# Tuning an antibody Fv against a DNA-packaging protein

The starting design is an antibody Fv that sits against the helices of a DNA-packaging protein from Eubacteriales.

Target: MSQVEDIRRALRISNDSLDDEIRDTIDAAVLDLRTAGAGRGDVDALTRMAVKLYARWQFDYRGKGEQYRQAYESLKAALSLCPEYREDDGDG

Starting design: VH: EVQLVESGGGLVKPGGSLRLSCAASGFTLSSYSSSWVRQTPEKRLEWVATISYDGSQKYFPDSVQGRFTISRDNAKNSLYLQMNSLRAEDTAVYYCARQLGQTPFRHLASWGQGTTVTVSS VL: DIVMTQTPLSLSVTPGQPASISCKSSQSEDDLLVMLGSNWYLQKPGQSPQLLIYLLLKRASGVPDRFSGSGSGTDFTLKISRVEAEDVGVYYCLQSFNFPQTFGGGTKVEIK

Predicted structure:
């Protein structure tokens, strides 16, 4: 299952008409995680769940966007403190 | 080393009051939220109180709301649970615990050894 | 209130064999938030409870990697890949997302 399909299901969207927006949202979440020092997005389910929280926030899932923003920030902060989720130092 | 030591348990009659204490060492209580959890004789675990790190928020389940209060003395690095109007169903081992994690994802990282409260006629 | 239903009530395991404990929440609407707020605790005989797993799958400090957590929807699972004698005790799940925080009823794990 692609990550776009996974996020589409997490948003309860039944067709692919919003896939470009979903893809942009995934890219934004990955960038935000990287900026916070939690940029190892392929580690495990927690990283994938962070992207789902971000998407539910951005799409105001069931009108609960603010609740999902708070949850995303909390998980992002936790991941940034875990060595296994920290991005390796890059070239420069 | 993080330690939490509860005290103040004992035998009390229904309708009575009891104050439990939790002395913390190895960390500053006011840097963390703190919770009380009790274990009934049937070995069920029940959350009974939380106080936020700055003391501004205090939470209780309906079963103890209005009867229990939670407080902290920062100078003594101690947490308290004041229990009033005690009932037989409050009989339990009471644990204090250090809460970690940012809202809404919490966990009880460090637990004391517990103090026993028996409410009996 | 969110009810956490834990199964089985007891489990007898041959040393070296796997074990699996399940917890199911009564809340389906905020399933992702309940799942991320899920914790697992072990109470060894004569001891207070100790944290094993938080954030669905993160092991607490000092917890061996034979313990793993996972979840899907409203179902949460603690797995022990190879049970050892020191793993005996009562296991509890906790949902910490909503107040009142609520524990599962416990699963007693014994060595066969």
């Amino acid at each position: 299952m692609s990550q776009v399909e996974d996020i589409r299901r997490a948003l309860r969207i039944s067709n692919d008409s919003l896939d470009d927006e979903i893809r942009d949202t995934i890219d934004a979440a990955v960038l935000d995680l990287r900026t916070a020092g939690a940029g190892r997005g392929d580690v495990d389910a927690l990283t994938r769940m962070a992207v789902k929280l971000y998407a539910r926030w951005q799409f105001d899932y069931r009108g609960k966007g603010e609740q999902y923003r708070q949850a995303y920030e909390s998980l992002k902060a936790a991941l940034s403190l875990c060595p296994e989720y920290r991005e390796d130092d890059g070239d420069g | 080393e993080v330690q939490l030591v509860e005290s103040g348990g004992g035998l009390v009659k229904p309708g009575g009051s009891l104050r439990l204490s939790c002395a913390a060492s190895g960390f500053t209580l006011s840097s963390y939220s703190s919770s009380w959890v009790r274990q009934t004789p049937e070995k069920r675990l029940e959350w009974v109180a939380t106080i936020s790190y700055d003391g501004s928020q205090k939470y209780f389940p309906d079963s103890v709301q209005g009867r229990f209060t939670i407080s902290r003395d920062n100078a003594k690095n101690s947490l308290y649970l004041q229990m009033n109007s005690l009932r037989a169903e409050d009989t339990a081992v009471y644990y204090c615990a250090r809460q970690l994690g940012q809202t809404p994802f919490r966990h009880l990282a460090s637990w004391g050894q517990g103090t026993t409260v028996t409410v009996s006629s | 209130d969110i009810v956490m239903t834990q199964t089985p009530l007891s489990l007898s395991v041959t040393p070296g064999q796997p074990a699996s404990i399940s917890c199911k929440s009564s809340q389906s609407e905020d399933d992702l938030l309940v799942m991320l707020g899920s914790n697992w605790y072990l109470q060894k005989p004569g001891q207070s409870p100790q944290l094993l797993i938080y954030l669905l799958l993160k092991r607490a400090s000092g917890v061996p990697d034979r313990f793993s957590g996972s979840g899907s929807g409203t179902d949460f699972t603690l797995k022990i890949s190879r049970v050892e004698a020191e793993d005996v005790g009562v296991y509890y799940c906790l949902q910490s997302f909503n107040f009142p925080q609520t524990f599962g009823g416990g699963t007693k794990v014994e060595i066969k």

All structures and binding effects here are predictions, not measurements. Binder residues are marked VH or VL and numbered sequentially along each chain, not by an antibody scheme; unmarked residues are the target's.

VL CDR1 and CDR2 lay hydrophobic side chains across Leu46, Met49, Leu53 and Leu75, while acidic CDR1 residues pair with Arg56 and Lys64. VH CDR3 rests on Ala71 and Ser74. Each mutant is built on, and compared with, the best design so far: the template.

## 1. VL Glu29Gln + VL Leu32Gln

What do two glutamines do in CDR1?

Result: The modelled interaction gets much weaker, with no reliable pose. In the template, VL Glu29 forms a salt bridge with Lys64, and VL Leu32 lies against Lys52, Leu53 and Arg56. Losing either the charge or the hydrophobic packing could be responsible.

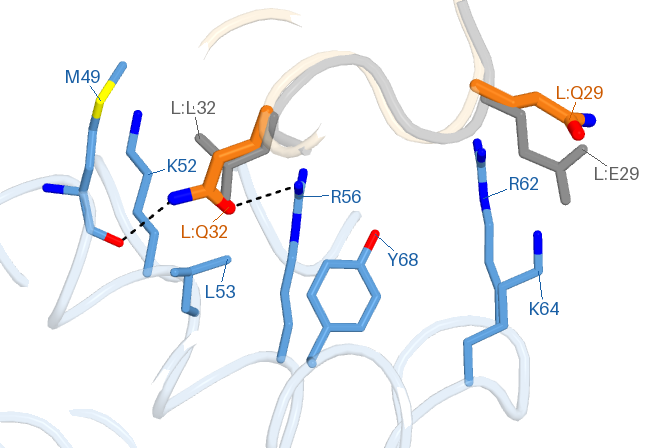
VL Glu29Gln + VL Leu32Gln near Lys52, Leu53, Arg56, Arg62 and Lys64, with old side chains gray, new ones orange and target residues blue. In every panel, a dashed line is a polar contact in that particular model; some don't hold up in repeat predictions, and the text doesn't count them.

## 2. VL Asp31His

Can histidine replace this CDR1 aspartate?

Result: The mutant is far less likely to bind, by the model, and has no dependable placement. VL Asp31 pairs with Arg56. Mostly neutral histidine cannot supply that negative charge, the probable reason.

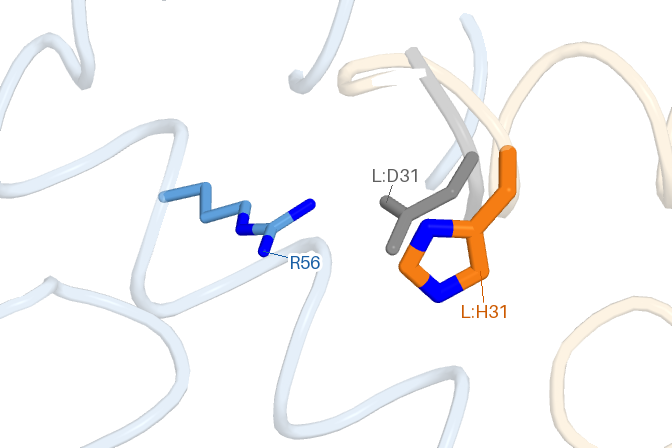
VL Asp31His beside Arg56.

## 3. VL Asp30Ser + VL Leu36Asp

What if CDR1 carries an aspartate at a different position?

Result: The edits are predicted to destabilize the complex severely, leaving its pose uncertain. VL Asp30 had bridged to Lys64, and VL Leu36 had covered Met49, Leu53 and Leu75. Burying a charge there is probably costly, but the lost salt bridge may also matter.

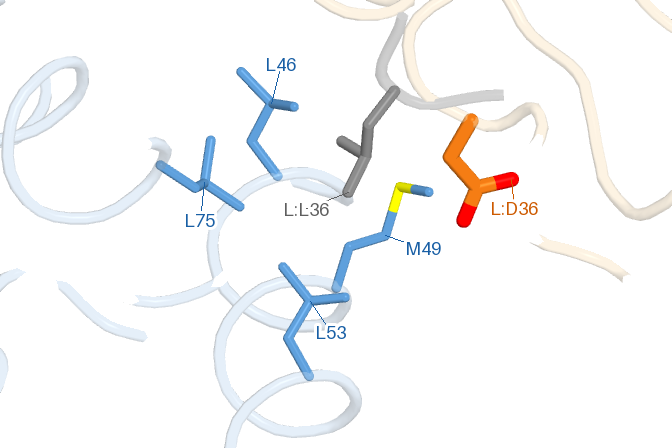
VL Leu36Asp, laid onto the template's pose, near Met49, Leu53 and Leu75.

## 4. VH Thr103Lys

How does a lysine fare in CDR3?

Result: The modelled interaction gets stronger, making this the new template. Threonine only grazed Gln70 and Ser74. The longer lysine packs against Gln70, and its backbone hydrogen-bonds to Ser74. VH Gln102 also gains Tyr85, and VH Arg106 a salt bridge with Asp89. Reach may matter more than the lysine's charge.

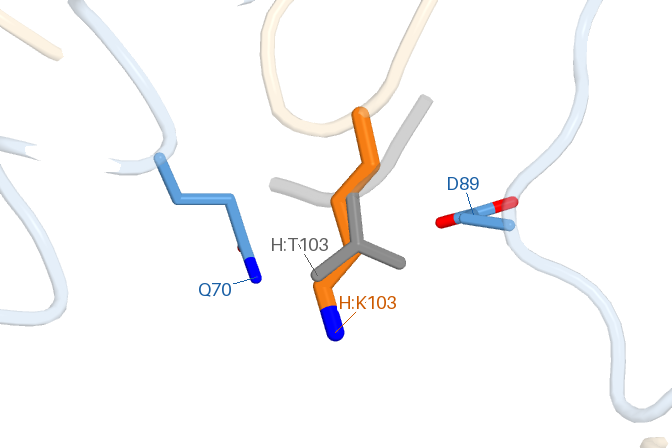
VH Thr103Lys with Gln70 and Asp89.

## 5. VH Ser33Trp

What happens when a small CDR1 residue becomes bulky?

Result: Predicted binding is about unchanged, so the template stays. Serine hydrogen-bonded to Glu87, whereas tryptophan finds no lasting partner. The pose shifts and the VH Arg106–Asp89 bridge goes, suggesting neither contact is essential.

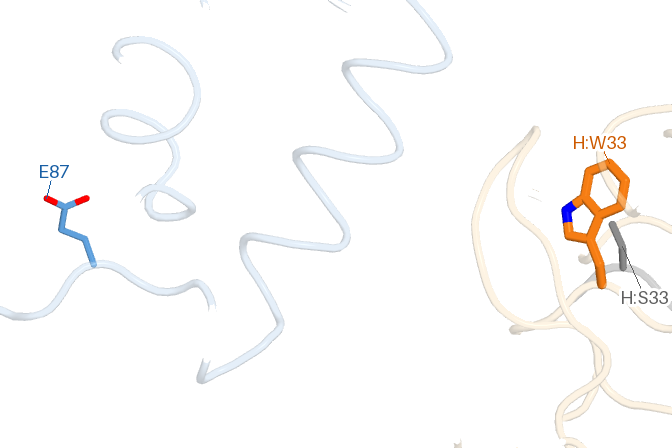
VH Ser33Trp near Glu87.

## 6. VL Leu36Pro + VL Leu57Ala

Can proline and alanine stand in for leucines in CDR1 and CDR2?

Result: The predicted effect is strongly negative, and no convincing pose emerges. VL Leu36 covered Met49, Leu53 and Leu75, while VL Leu57 touched Leu46. Both replacements offer less hydrophobic surface, and proline may also distort the loop.

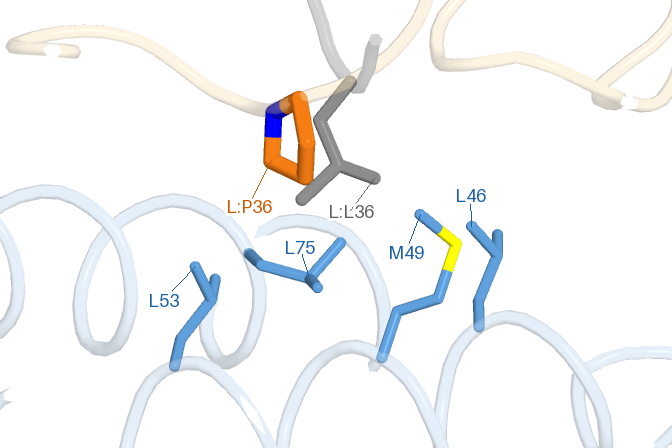
VL Leu36Pro, overlaid on the template's pose, with Leu46, Met49, Leu53 and Leu75.

## 7. VH Gln57Glu + VL Leu57Ile

What comes of one conservative edit in each CDR2?

Result: The pair is predicted to weaken binding. Isoleucine keeps the Leu46 contact, but glutamate loses glutamine's hydrogen bond and packing with Asp91, possibly through charge repulsion. The pose shifts, and VH CDR3 loses Leu53, Tyr85 and Asp89.

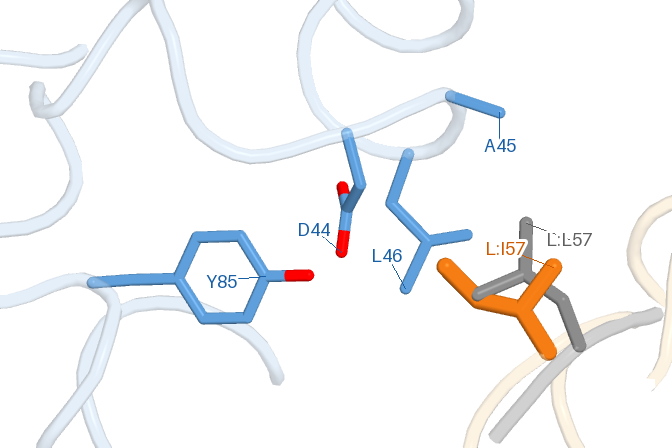
VL Leu57Ile near Ala45, Leu46 and Tyr85.

## 8. VH Tyr53Asn + VL Asn98Glu

What about a smaller residue in VH CDR2 and an acid in VL CDR3?

Result: The edits are predicted to stabilize the complex, and the mutant becomes the template. Tyrosine's packing on Asp89 and Gly90 disappears, and neither new residue holds a steady contact. In the shifted pose, VL Ser28 and VL Glu29 gain backbone hydrogen bonds to Arg12 and Tyr61, respectively. VL Glu29 loses its Lys64 bridge, and VH CDR3 loses Tyr85 and Asp89. The benefit seems indirect and cannot be assigned to either edit.

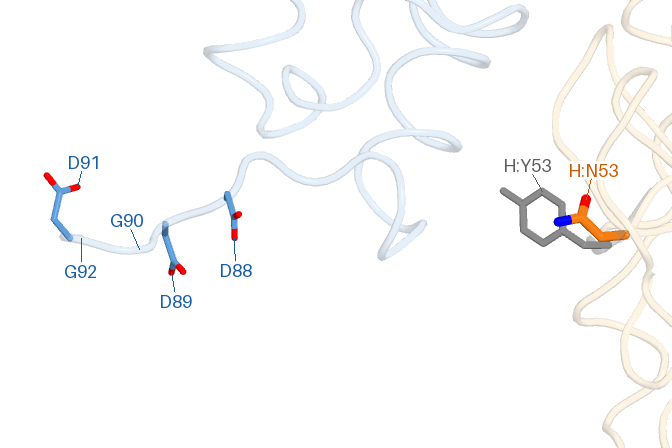
VH Tyr53Asn beside Asp89, Gly90 and Asp91.

## 9. VL Leu56Phe + VL Phe97Arg

How does CDR2 gaining a ring while CDR3 loses one play out?

Result: Predicted binding weakens sharply. The new phenylalanine still contacts Met49, and arginine hydrogen-bonds to Gln67, which the old ring only brushed. However, the pose moves, and VL CDR1 loses its Arg12 and Tyr61 hydrogen bonds and some Lys64 packing. New contacts apparently do not make up for the displacement.

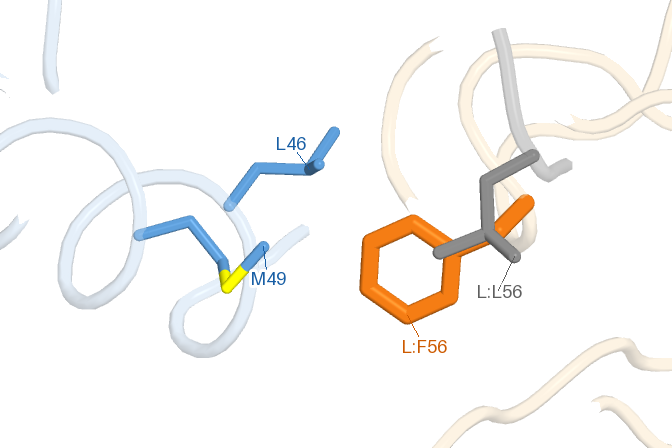
VL Leu56Phe with Leu46 and Met49.

## 10. VL Ser96Gly

What does removing a small CDR3 side chain do?

Result: By the model, binding becomes much less likely, and the direct contacts do not explain why: neither residue steadily touches the target. Glycine may loosen the loop and its neighbours, since VH Phe105 loses Leu53 and VL CDR1 loses contacts with Tyr61 and Lys64.

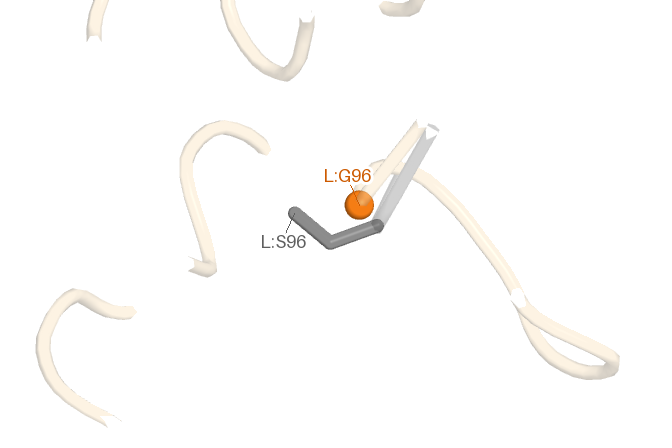
VL Ser96Gly, with no target residue close enough to draw.

## 11. VH Phe105Asn

Can a small amide replace this CDR3 ring?

Result: The edit is predicted to weaken binding greatly. Phenylalanine packed against Leu53 and Ala71, but asparagine keeps no stable contact. The pose shifts, and VH Pro104 also leaves Ala71. This nonpolar patch appears to need a sizeable hydrophobic partner.

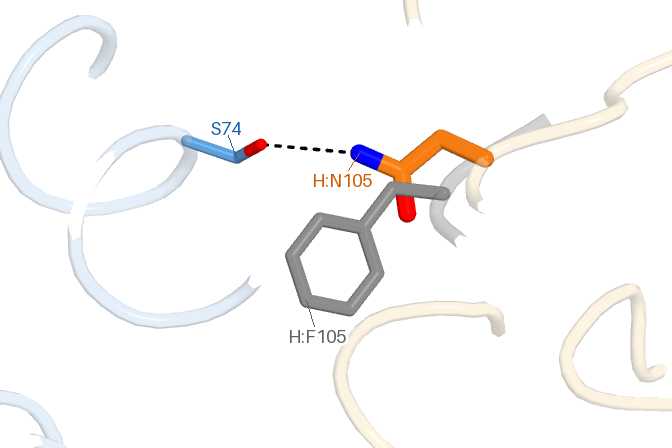
VH Phe105Asn near Ser74, with the old binder laid onto the new pose.

## 12. VH Phe105Gln + VL Asp30Glu

What about a longer amide there, plus a longer acid in VL CDR1?

Result: The modelled interaction gets far weaker, with no trustworthy pose. Glutamine again removes the ring from Leu53 and Ala71. Glutamate keeps the charge but may misalign VL Asp30's Lys64 bridge and Tyr68 hydrogen bond. Losing the ring could suffice, so glutamate's own effect is unknown.

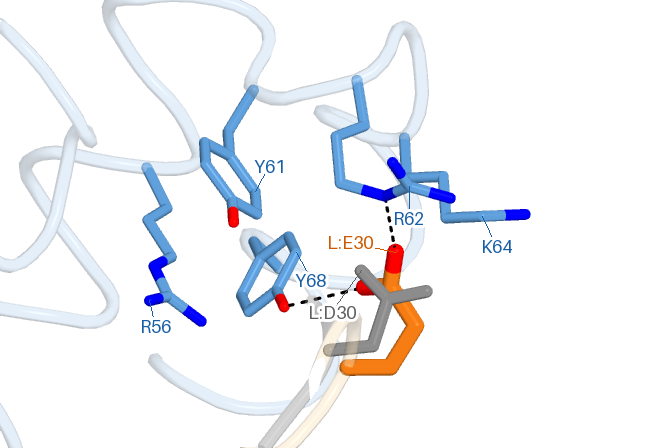
VL Asp30Glu near Arg62, Lys64 and Tyr68.

## 13. VL Lys58Leu + VL Gln101Phe

How do hydrophobic residues fare at these CDR2 and CDR3 positions?

Result: The predicted effect is positive, and this mutant takes over as template. Leucine gives up lysine's salt bridge with Glu84 but keeps Leu46, a natural hydrophobic match. VL position 101 has no steady target contact before or after. VH CDR3 gains packing on Gln70 and Ser74, while VL CDR1 loses its Arg12 and Tyr61 backbone bonds. Either edit could drive the gain.

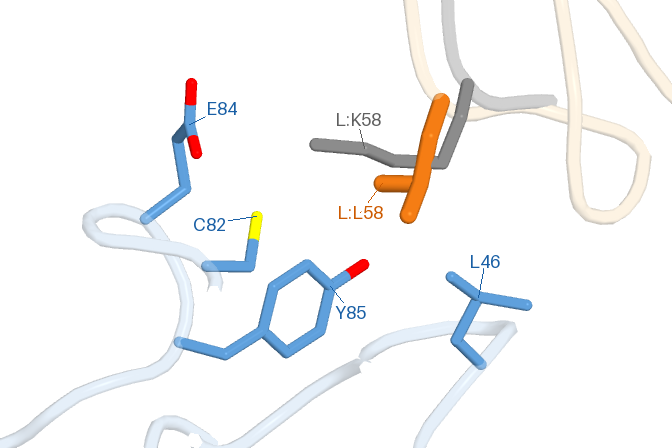
VL Lys58Leu with Leu46, Cys82 and Glu84.

## 14. VH Pro104Leu

Can leucine take the place of this CDR3 proline?

Result: The edit is predicted to destabilize the complex substantially. Leucine retains Ala71 but loses Gln70. Its neighbours suffer too: VH Gln102 loses its backbone bond to Ser74, VH Lys103 loses Gln70, and VH Phe105 loses Leu53. Proline's rigidity probably holds the loop in shape.

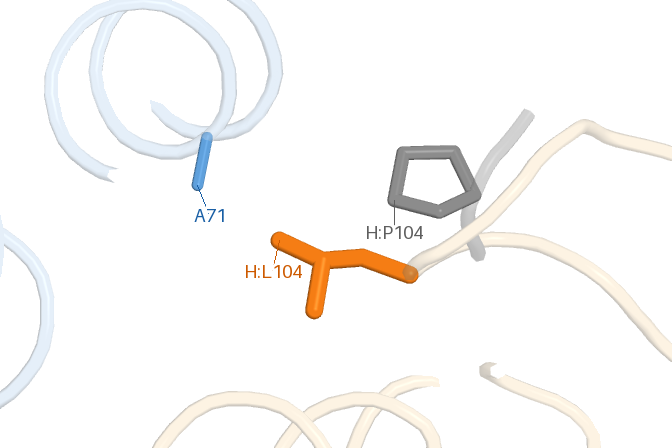
VH Pro104Leu at Ala71, with the old binder laid onto the new pose.

## 15. VH Pro104Val + VL Val34Leu

What about valine there, together with a leucine in VL CDR1?

Result: The mutant is much less likely to bind, by the model. Valine keeps only Ala71, and the same three neighbouring contacts vanish. VL position 34 makes no steady contact either way. The repeated pattern points to the missing proline, though the VL edit may contribute.

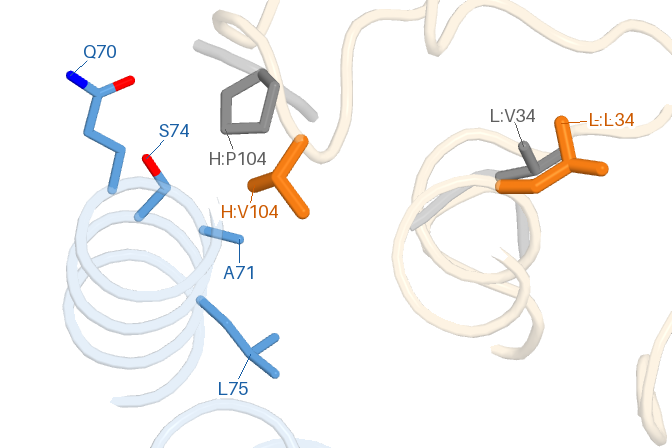
VH Pro104Val + VL Val34Leu, with Gln70, Ala71, Ser74 and Leu75.

## The best design

Mutant 13 is the best overall, with a confidently modelled interface and much stronger predicted binding than the start. It carries VH Tyr53Asn + VH Thr103Lys + VL Lys58Leu + VL Asn98Glu + VL Gln101Phe.

Final design: VH: EVQLVESGGGLVKPGGSLRLSCAASGFTLSSYSSSWVRQTPEKRLEWVATISNDGSQKYFPDSVQGRFTISRDNAKNSLYLQMNSLRAEDTAVYYCARQLGQKPFRHLASWGQGTTVTVSS VL: DIVMTQTPLSLSVTPGQPASISCKSSQSEDDLLVMLGSNWYLQKPGQSPQLLIYLLLLRASGVPDRFSGSGSGTDFTLKISRVEAEDVGVYYCLQSFEFPFTFGGGTKVEIK

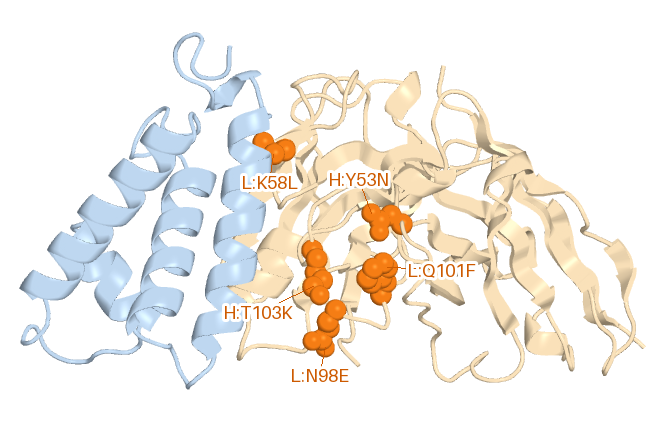
The final complex, with the target pale blue, the binder pale orange and side chains changed from the start as orange spheres.

## What this target wants

The predictions favor hydrophobic cover for the helices, bordered by acids. Leucines at VL 32, 36 and 55–58, with VL Met35, cover Leu46, Met49, Leu53 and Leu75, while VL Leu33 meets Gln67 and Tyr68. VL Glu29 pairs with Arg62, VL Asp30 with Lys64, and VL Asp31 with Arg12 and Arg56. Of these acids, only VL Asp31 is tested alone.

In VH CDR3, the predictions favor a long side chain such as lysine at 103 for Gln70, proline at 104, and phenylalanine at 105 for Leu53 and Ala71, with the VH Gln102 backbone bonded to Ser74. Contacts with Glu84, Glu87 and Asp89 look dispensable.

The changes to avoid, by the model, are polar or smaller residues in the hydrophobic core, loss of the VL Asp31 charge, and edits that may loosen a loop, such as replacing VH Pro104 or putting glycine at VL 96.